User: A tryptophan on one helix of my target, a SnoaL-like domain-containing protein from leotiomyceta, nestles between helices of a 72-residue minibinder.

The target is: MVSADHIRAIFEPIARGDMASFWPHVEPDVDWTVKEFQQGTRPLSSTWAGPLHLVVQNIIVDGNQAAVELKAVDTTTKSGDPFPNEYTWVLGFNDNGKIATVRAYMDTDLVTRVIEKNS

The starting binder is: SEEIVERIVAKLKEKAGIDDDIAARFRNILRRVLERSEDLLEEFLEVLENAPPEYALSLFMFFITNYGPPDN

This is the structural model for those sequences.
């Protein structure tokens, strides 16, 4: 079983932009999926503008599964506008306490508006 | 082709200094994105090539959280 404290410790470095400390907590064969929205291939390069800091907003834990609510802070578009996108990651942990599955959900309306403004 | 995946991983190793264990995680995720769209990977590589080294891992995280593999 996993605890909220364990999950907070995994995600604390990401809040400060320390992505390297996150990845050892993830299994090499992780099943990472993103809930798709139809946007095409162009928008990524037009919207990226800086580092990503993800701050935990809430954690719900049940056994080896958890839902972690995250918010991007200090993230901006190429035009300089704030990009405070919000995510929910549904995590599955294995018996070693490592992340084996991720299902990522995001605020697609905000992403669409940012893409439209910056295209 | 899988060549774009290896180019991205090589650039991440160059800019962020990730080891082989972390690179394996990235490669597996990127292969699943390749099944969706090679164009996404090509766009990501271009953005990554132009990014300051200290932003490389944040950029990868941004990429997979917004454009990662579908749940098919």
């Amino acid at each position: 079983m996993v605890s909220a404290d364990h999950i907070r410790a995994i995600f604390e470095p990401i809040a400060r932009g320390d992505m390297a400390s996150f990845w050892p907590h993830v299994e090499p064969d992780v099943d990472w999926t993103v809930k798709e929205f139809q946007q095409g291939t162009r928008p990524l390069s037009s919207t990226w503008a800086g580092p990503l800091h993800l701050v935990v907003q809430n954690i719900i834990v049940d056994g080896n599964q958890a839902a972690v609510e995250l918010k991007a802070v200090d993230t901006t578009t190429k035009s300089g506008d704030p990009f405070p996108n919000e995510y929910t990651w549904v995590l599955g942990f294995n018996d070693n306490g490592k992340i084996a599955t991720v299902r990522a959900y995001m605020d697609t309306d905000l992403v669409t508006r940012v893409i439209e403004k910056n295209s | 082709s899988e060549e774009i995946v290896e180019r991205i991983v090589a650039k991440l190793k160059e800019k962020a200094g990730i080891d082989d264990d972390i690179a394996a995680r990235f490669r597996n995720i990127l292969r699943r994105v390749l099944e969706r769209s090679e164009d996404l990977l090509e766009e990501f590589l271009e953005v990554l090539e132009n990014a300051p080294p200290e932003y490389a891992l944040s950029l990868f995280m941004f990429f997979i959280t917004n454009y990662g593999p579908p749940d098919n």

How do they fit together?

Advisor: All structures and outcomes here come from computation, not measurement. That tryptophan, target W23, meets binder helices 2 and 4. Helix 4 also lies against target L44, W48, L52, Y87 and W89, while helix 2 hydrogen-bonds to the target's backbone.

User: The starting binder is our working design, and the first round is Y67→I. In helix 4, Y67 rests against target L44. What happens?

Advisor: The modelled interface deteriorates. The binder shifts, with I67 meeting target V34 and the K35 backbone, while binder F44 and F63 lose target L44. The tyrosine may help hold the original placement.

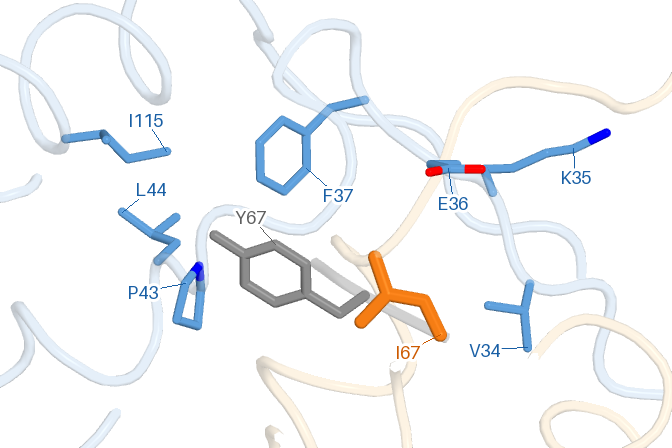
Y67→I near target V34, K35 and L44, with the old side chain gray, the new one orange and target residues blue. Here and below, any dashes link polar atoms that lie close in one sampled model; the text counts only contacts that most of the models share.

User: What about R25→K in helix 2? R25 lies along target W23, V26, E27 and P28, hydrogen-bonding to the W23 and V26 backbone.

Advisor: It is predicted to be neutral, so R25 stays. Lysine loses the packing against target W23 but makes the same backbone bonds, apparently an adequate substitute.

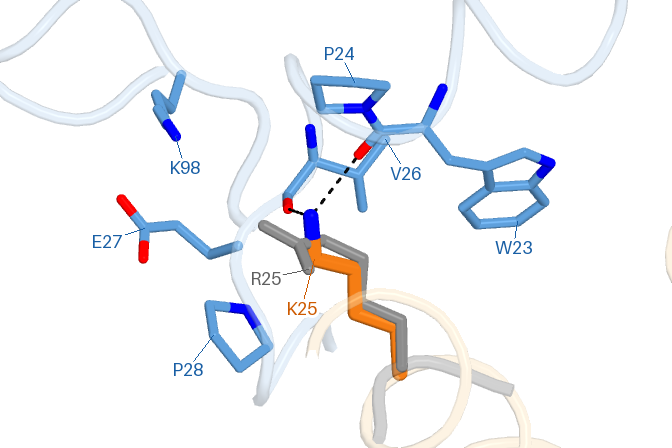
R25→K beside target W23, V26, E27 and P28.

User: And V47→E, where the helix 3 valine touches target S45?

Advisor: Predicted binding is essentially unchanged, and valine remains. Glutamate reaches target S45 and S46, plausible polar partners, while contacts gained and lost elsewhere may cancel out.

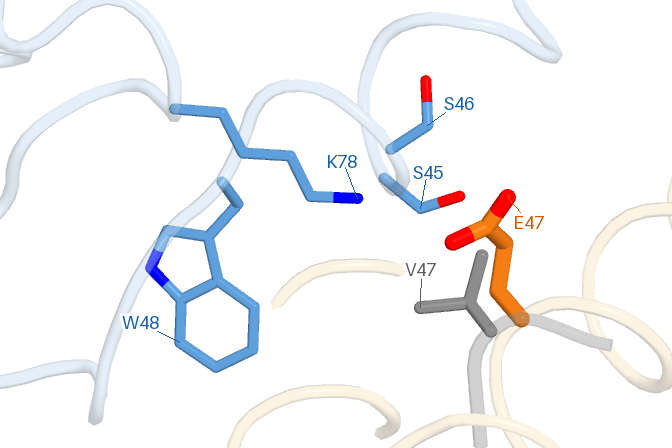
V47→E beside target S45 and S46.

User: How does D39→H + I64→W fare? D39 in helix 3 grazes target T41, and I64 in helix 4 sits against target W23 and W32.

Advisor: The pair is predicted to impair binding severely. No reliable bound arrangement emerges. A bulky indole probably crowds the target's tryptophans, though the histidine's share cannot be separated out.

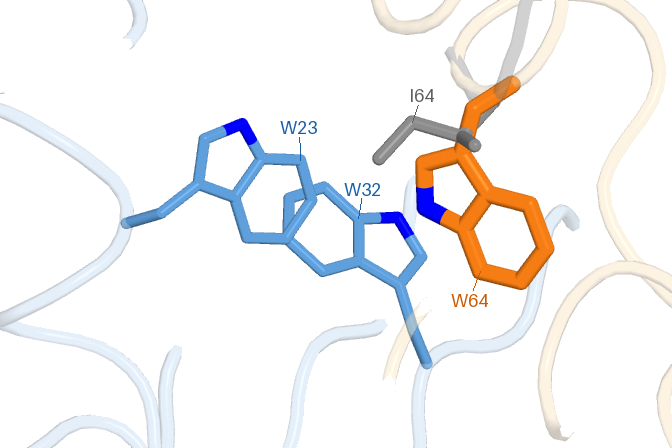
I64→W beside target W23 and W32.

User: What of S58→D + I64→S, both in helix 4? S58 touches target P51 and L52 and bonds to the L52 backbone, while I64 meets those same tryptophans.

Advisor: The modelled interface improves, and this becomes the working design. D58 keeps the backbone bond and lies against target M19, W48 and L52. S64 still touches target W32 and adds a backbone hydrogen bond to it. Small polar residues may let the helix seat more closely, but neither change can be credited alone.

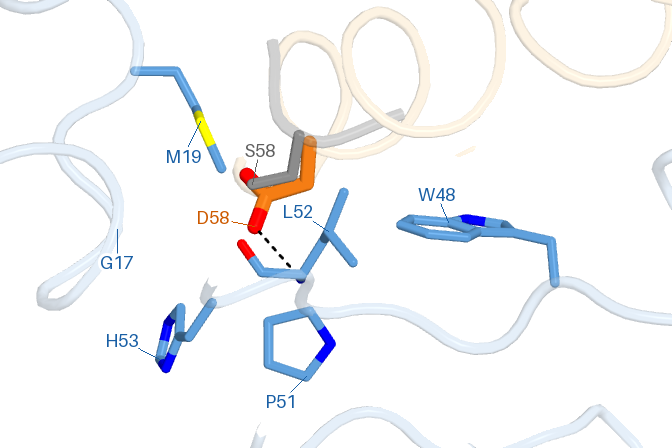
S58→D among target M19, W48, P51 and L52.

User: What does R25→Y do? The arginine still bonds to the backbone of target W23 and V26.

Advisor: It is predicted to be strongly deleterious. Tyrosine spreads over target W23, P24, V26, E27 and P28 but keeps only the V26 bond, and binder I22 loses target W23. The rigid ring probably disturbs packing that a flexible chain accommodates.

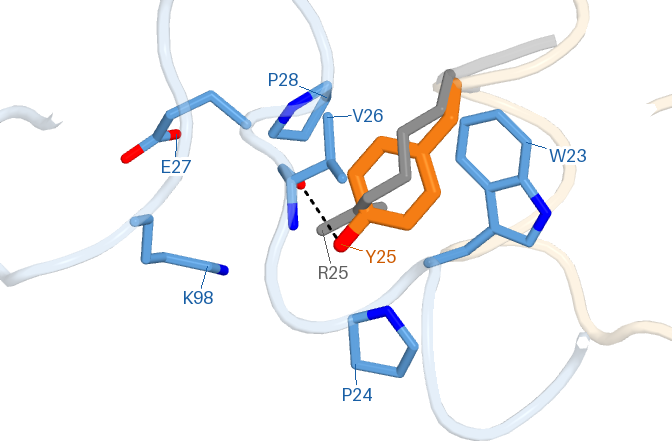
R25→Y beside target W23, P24, V26 and P28.

User: And D58→Y, replacing the aspartate that meets target M19, W48 and L52?

Advisor: This variant is predicted to bind far more weakly. It has no dependable placement on the target, suggesting that a large ring cannot fit where aspartate approaches the backbone.

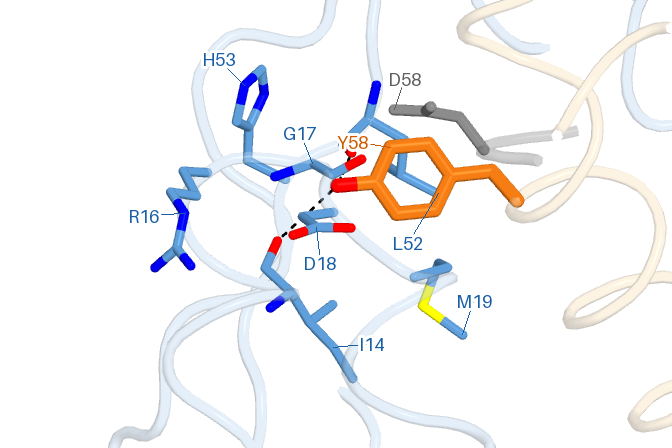
D58→Y near target G17, M19 and L52.

User: In helix 2, R32 forms a salt bridge with target D31 and bonds to the target's W32 backbone. How about R32→K?

Advisor: The modelled interface is about as good as before, and R32 is retained. Lysine preserves the salt bridge and bonds to the backbone of target V30 instead, so either positive side chain seems to serve.

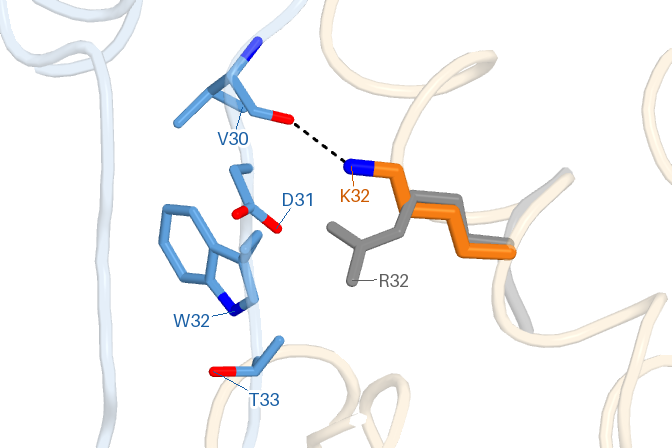
R32→K beside target V30, D31 and W32.

User: F62 in helix 4 sits among target L44, W48 and F83. What follows from F62→G?

Advisor: The change is predicted to impair binding. Glycine only brushes target W48 and L52, and binder F44, V47 and F63 lose target L44. Removing the ring likely leaves a hydrophobic gap, and glycine may also loosen the helix.

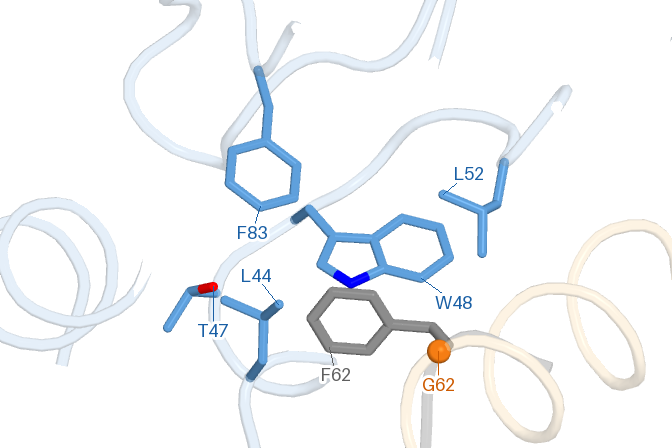
F62→G among target L44, W48, L52 and F83.

User: How about F26→M + Y67→M? F26 in helix 2 touches target W23, and Y67 touches target L44.

Advisor: The modelled interface deteriorates sharply. The binder cannot be placed with confidence. Flexible methionines may be poor replacements for flat aromatic faces, although either change could be responsible.

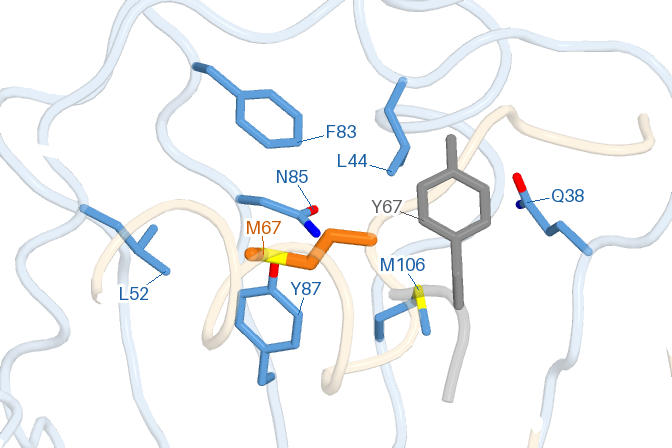
Y67→M laid onto the earlier design's pose, near target L44, F83 and Y87.

User: Suppose Y67→I is made again, now with D58 and S64 present and the tyrosine still against target L44?

Advisor: Here it is predicted to be severely deleterious. No convincing complex forms in the model. Isoleucine fares poorly in both backgrounds, perhaps because it lacks the tyrosine's reach.

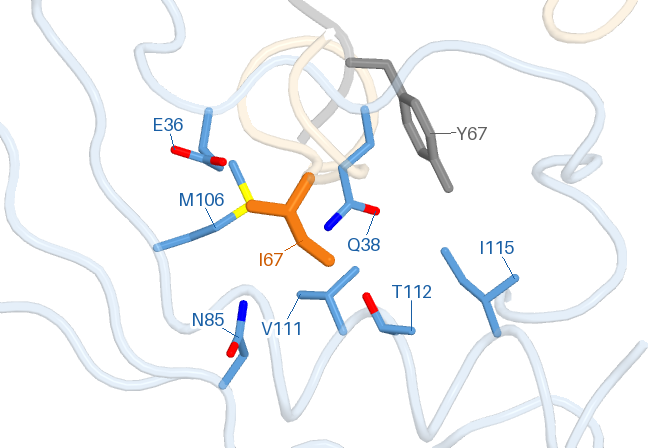
Y67→I laid onto the earlier design's pose, near target E36, Q38 and M106.

User: What about T65→I? This helix 4 threonine touches target W89.

Advisor: The variant is predicted to bind more tightly, so I65 joins the working design. Isoleucine contacts target L54 and Y87 as well as W89, and binder F62 gains target L52. Trading a hydroxyl for more hydrocarbon likely fills this hydrophobic patch of the target's strands better.

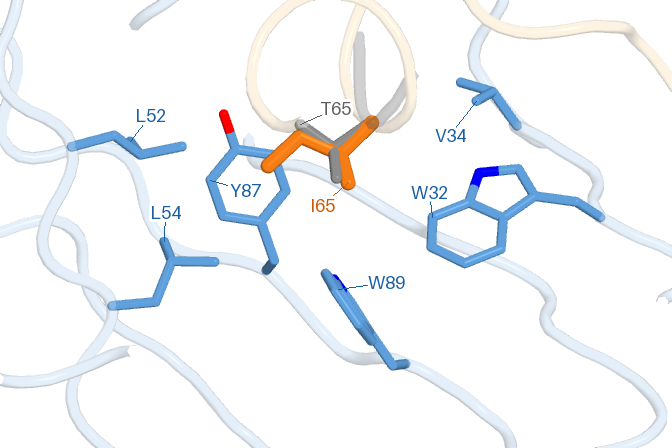
T65→I among target L54, Y87 and W89.

User: In helix 4, L59 leans on target W48 and F63 on target L44. What does L59→E + F63→V do?

Advisor: Together they are predicted to impair binding greatly. E59 still meets target W48, but V63 only skims target S45, and binder M61 loses target W89. Both the charge beside an aromatic ring and the shorter hydrophobic side chain could contribute.

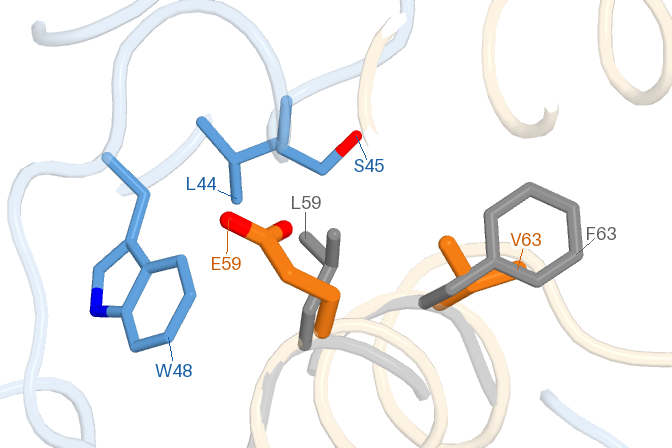
L59→E + F63→V near target L44, S45 and W48.

User: And R25→I + Y55→V? R25 bonds to the backbone of target W23 and V26, and the loop residue Y55 touches target P51.

Advisor: The pair is predicted to be neutral and is not carried forward. I25 lies against target W23, V26 and P28 without hydrogen bonds, and V55 meets target W48. Fit may matter more than bonding at position 25, unless the valine masks a loss.

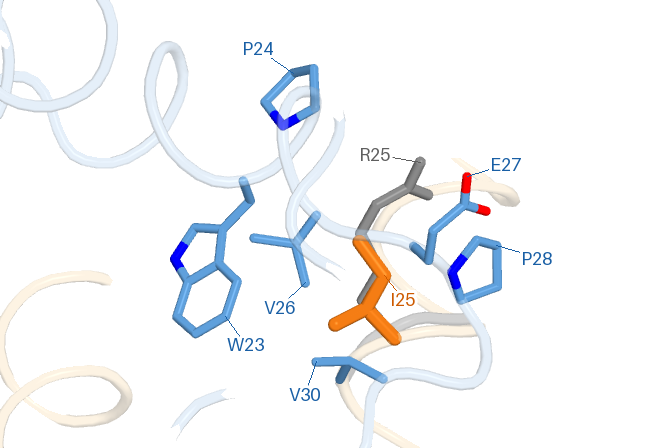
R25→I beside target W23, V26 and P28.

User: What happens with F63→L alone, where the ring touches target L44?

Advisor: The design is predicted to bind more weakly. Leucine makes no consistent contact with the target, so hydrophobicity without phenylalanine's reach seems insufficient.

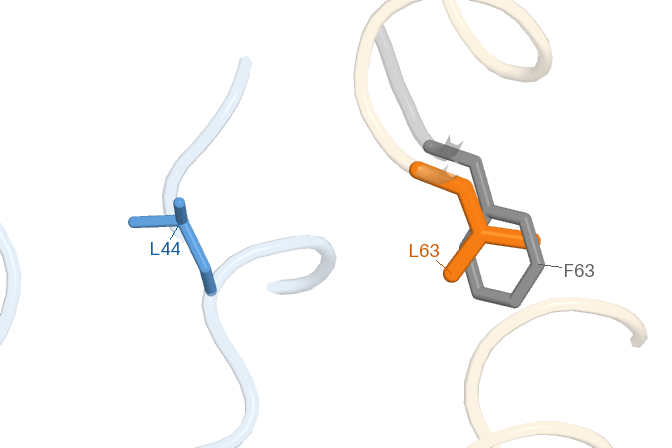
F63→L beside target L44.

User: How does D58→L + L59→S fare? D58 touches target M19 and L52 and bonds to the L52 backbone, while L59 meets target W48.

Advisor: This pair is predicted to be highly deleterious. Its position on the target is unresolved. Leucine's side chain cannot hydrogen-bond and serine offers the tryptophan little surface, so either loss may matter.

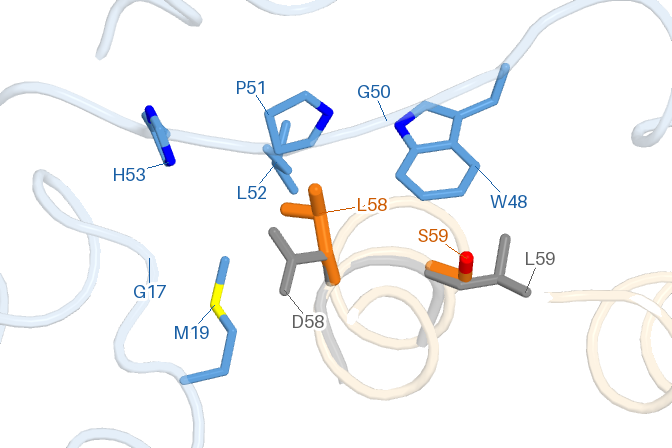
D58→L + L59→S laid onto the earlier design's pose, near target M19, W48 and L52.

User: And D58→V by itself, at that same contact with target M19 and L52?

Advisor: The modelled interface deteriorates drastically, leaving no trustworthy arrangement. Even a compact hydrophobic residue fares badly, which suggests that position 58 needs polarity as well as small size.

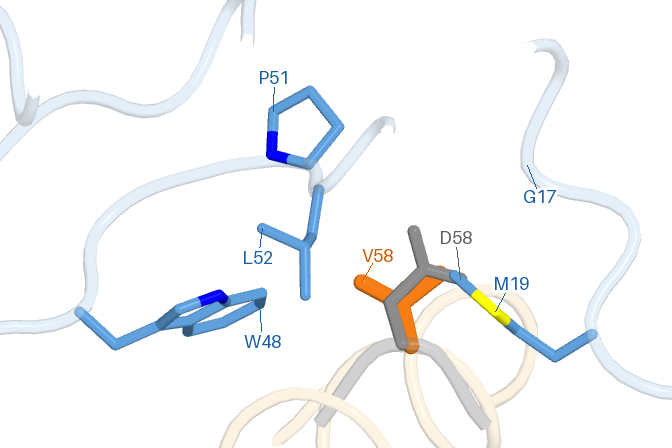
D58→V near target M19, P51 and L52.

User: F60 in helix 4 lies against target W23. What does F60→S do?

Advisor: It is predicted to impair binding. Serine has no lasting target contact, and binder F62 and I65 lose target L52 and L54, respectively. The ring probably both covers the tryptophan and steadies the helix.

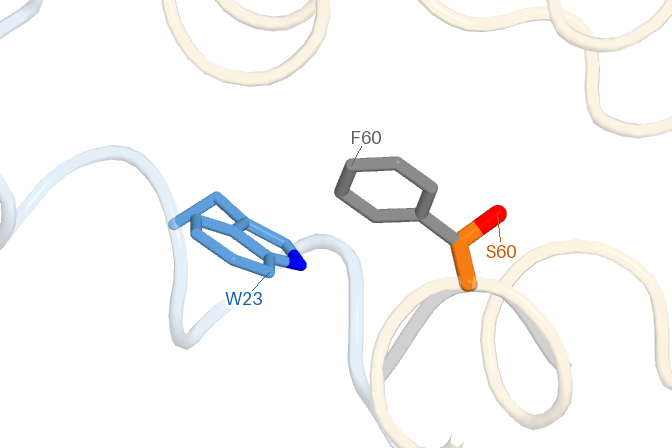
F60→S beside target W23.

User: What about P70→Q? This loop proline only lightly touches target T33, V34 and F37.

Advisor: The change is predicted to improve binding and enters the working design. Glutamine touches the same residues just as lightly, and some packing against target L52 and K35 is lost elsewhere. The contacts do not explain the gain.

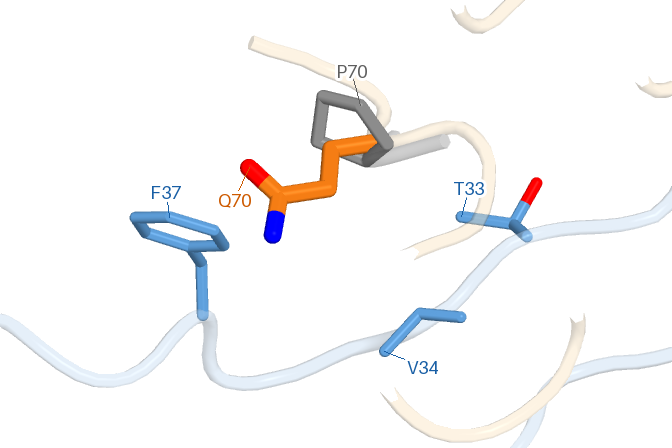
P70→Q near target T33, V34 and F37.

User: Which design is best overall?

Advisor: The one carrying S58→D + I64→S + T65→I + P70→Q. It is predicted to bind far more tightly than the start, with a confidently modelled interface.

Its sequence is: SEEIVERIVAKLKEKAGIDDDIAARFRNILRRVLERSEDLLEEFLEVLENAPPEYALDLFMFFSINYGPQDN

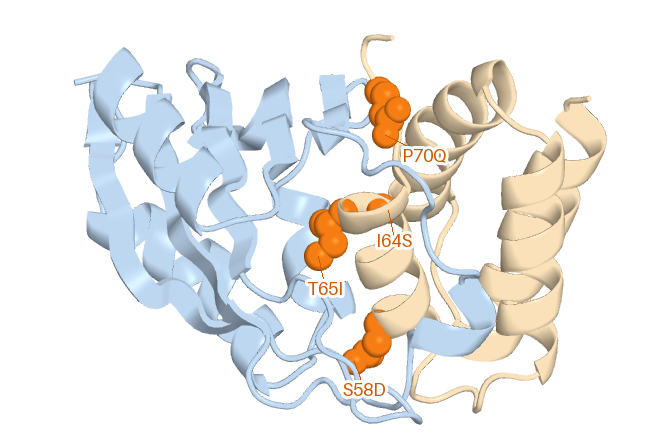
The whole final complex, with the target pale blue, the binder pale orange and side chains that differ from the start as orange spheres.

User: What does this target want from a binder?

Advisor: The predictions favor a largely hydrophobic helix 4 with its aromatic residues intact: F60 against target W23, F62 among target L44, W48 and F83, and F63 and Y67 against target L44. Isoleucine is favored over threonine at 65, facing target L54, Y87 and W89. Binder M61 also sits among the target's aromatic residues, though no round tests it.

Within that helix, they favor a small polar residue at 58 that bonds to the target's L52 backbone, with D58 and S64 supported only as a pair. Glutamine is favored over proline at 70, for unclear reasons. In helix 2, either arginine or lysine at 32 pairs with target D31, and position 25 accepts arginine, lysine or, alongside V55, isoleucine.

The predictions argue against tyrosine at 25, hydrophobic or bulky residues at 58, and smaller replacements for the helix 4 rings. Tryptophan at 64, methionine at 26 and polar residues at 59 also look unfavorable, though that evidence comes only from paired changes.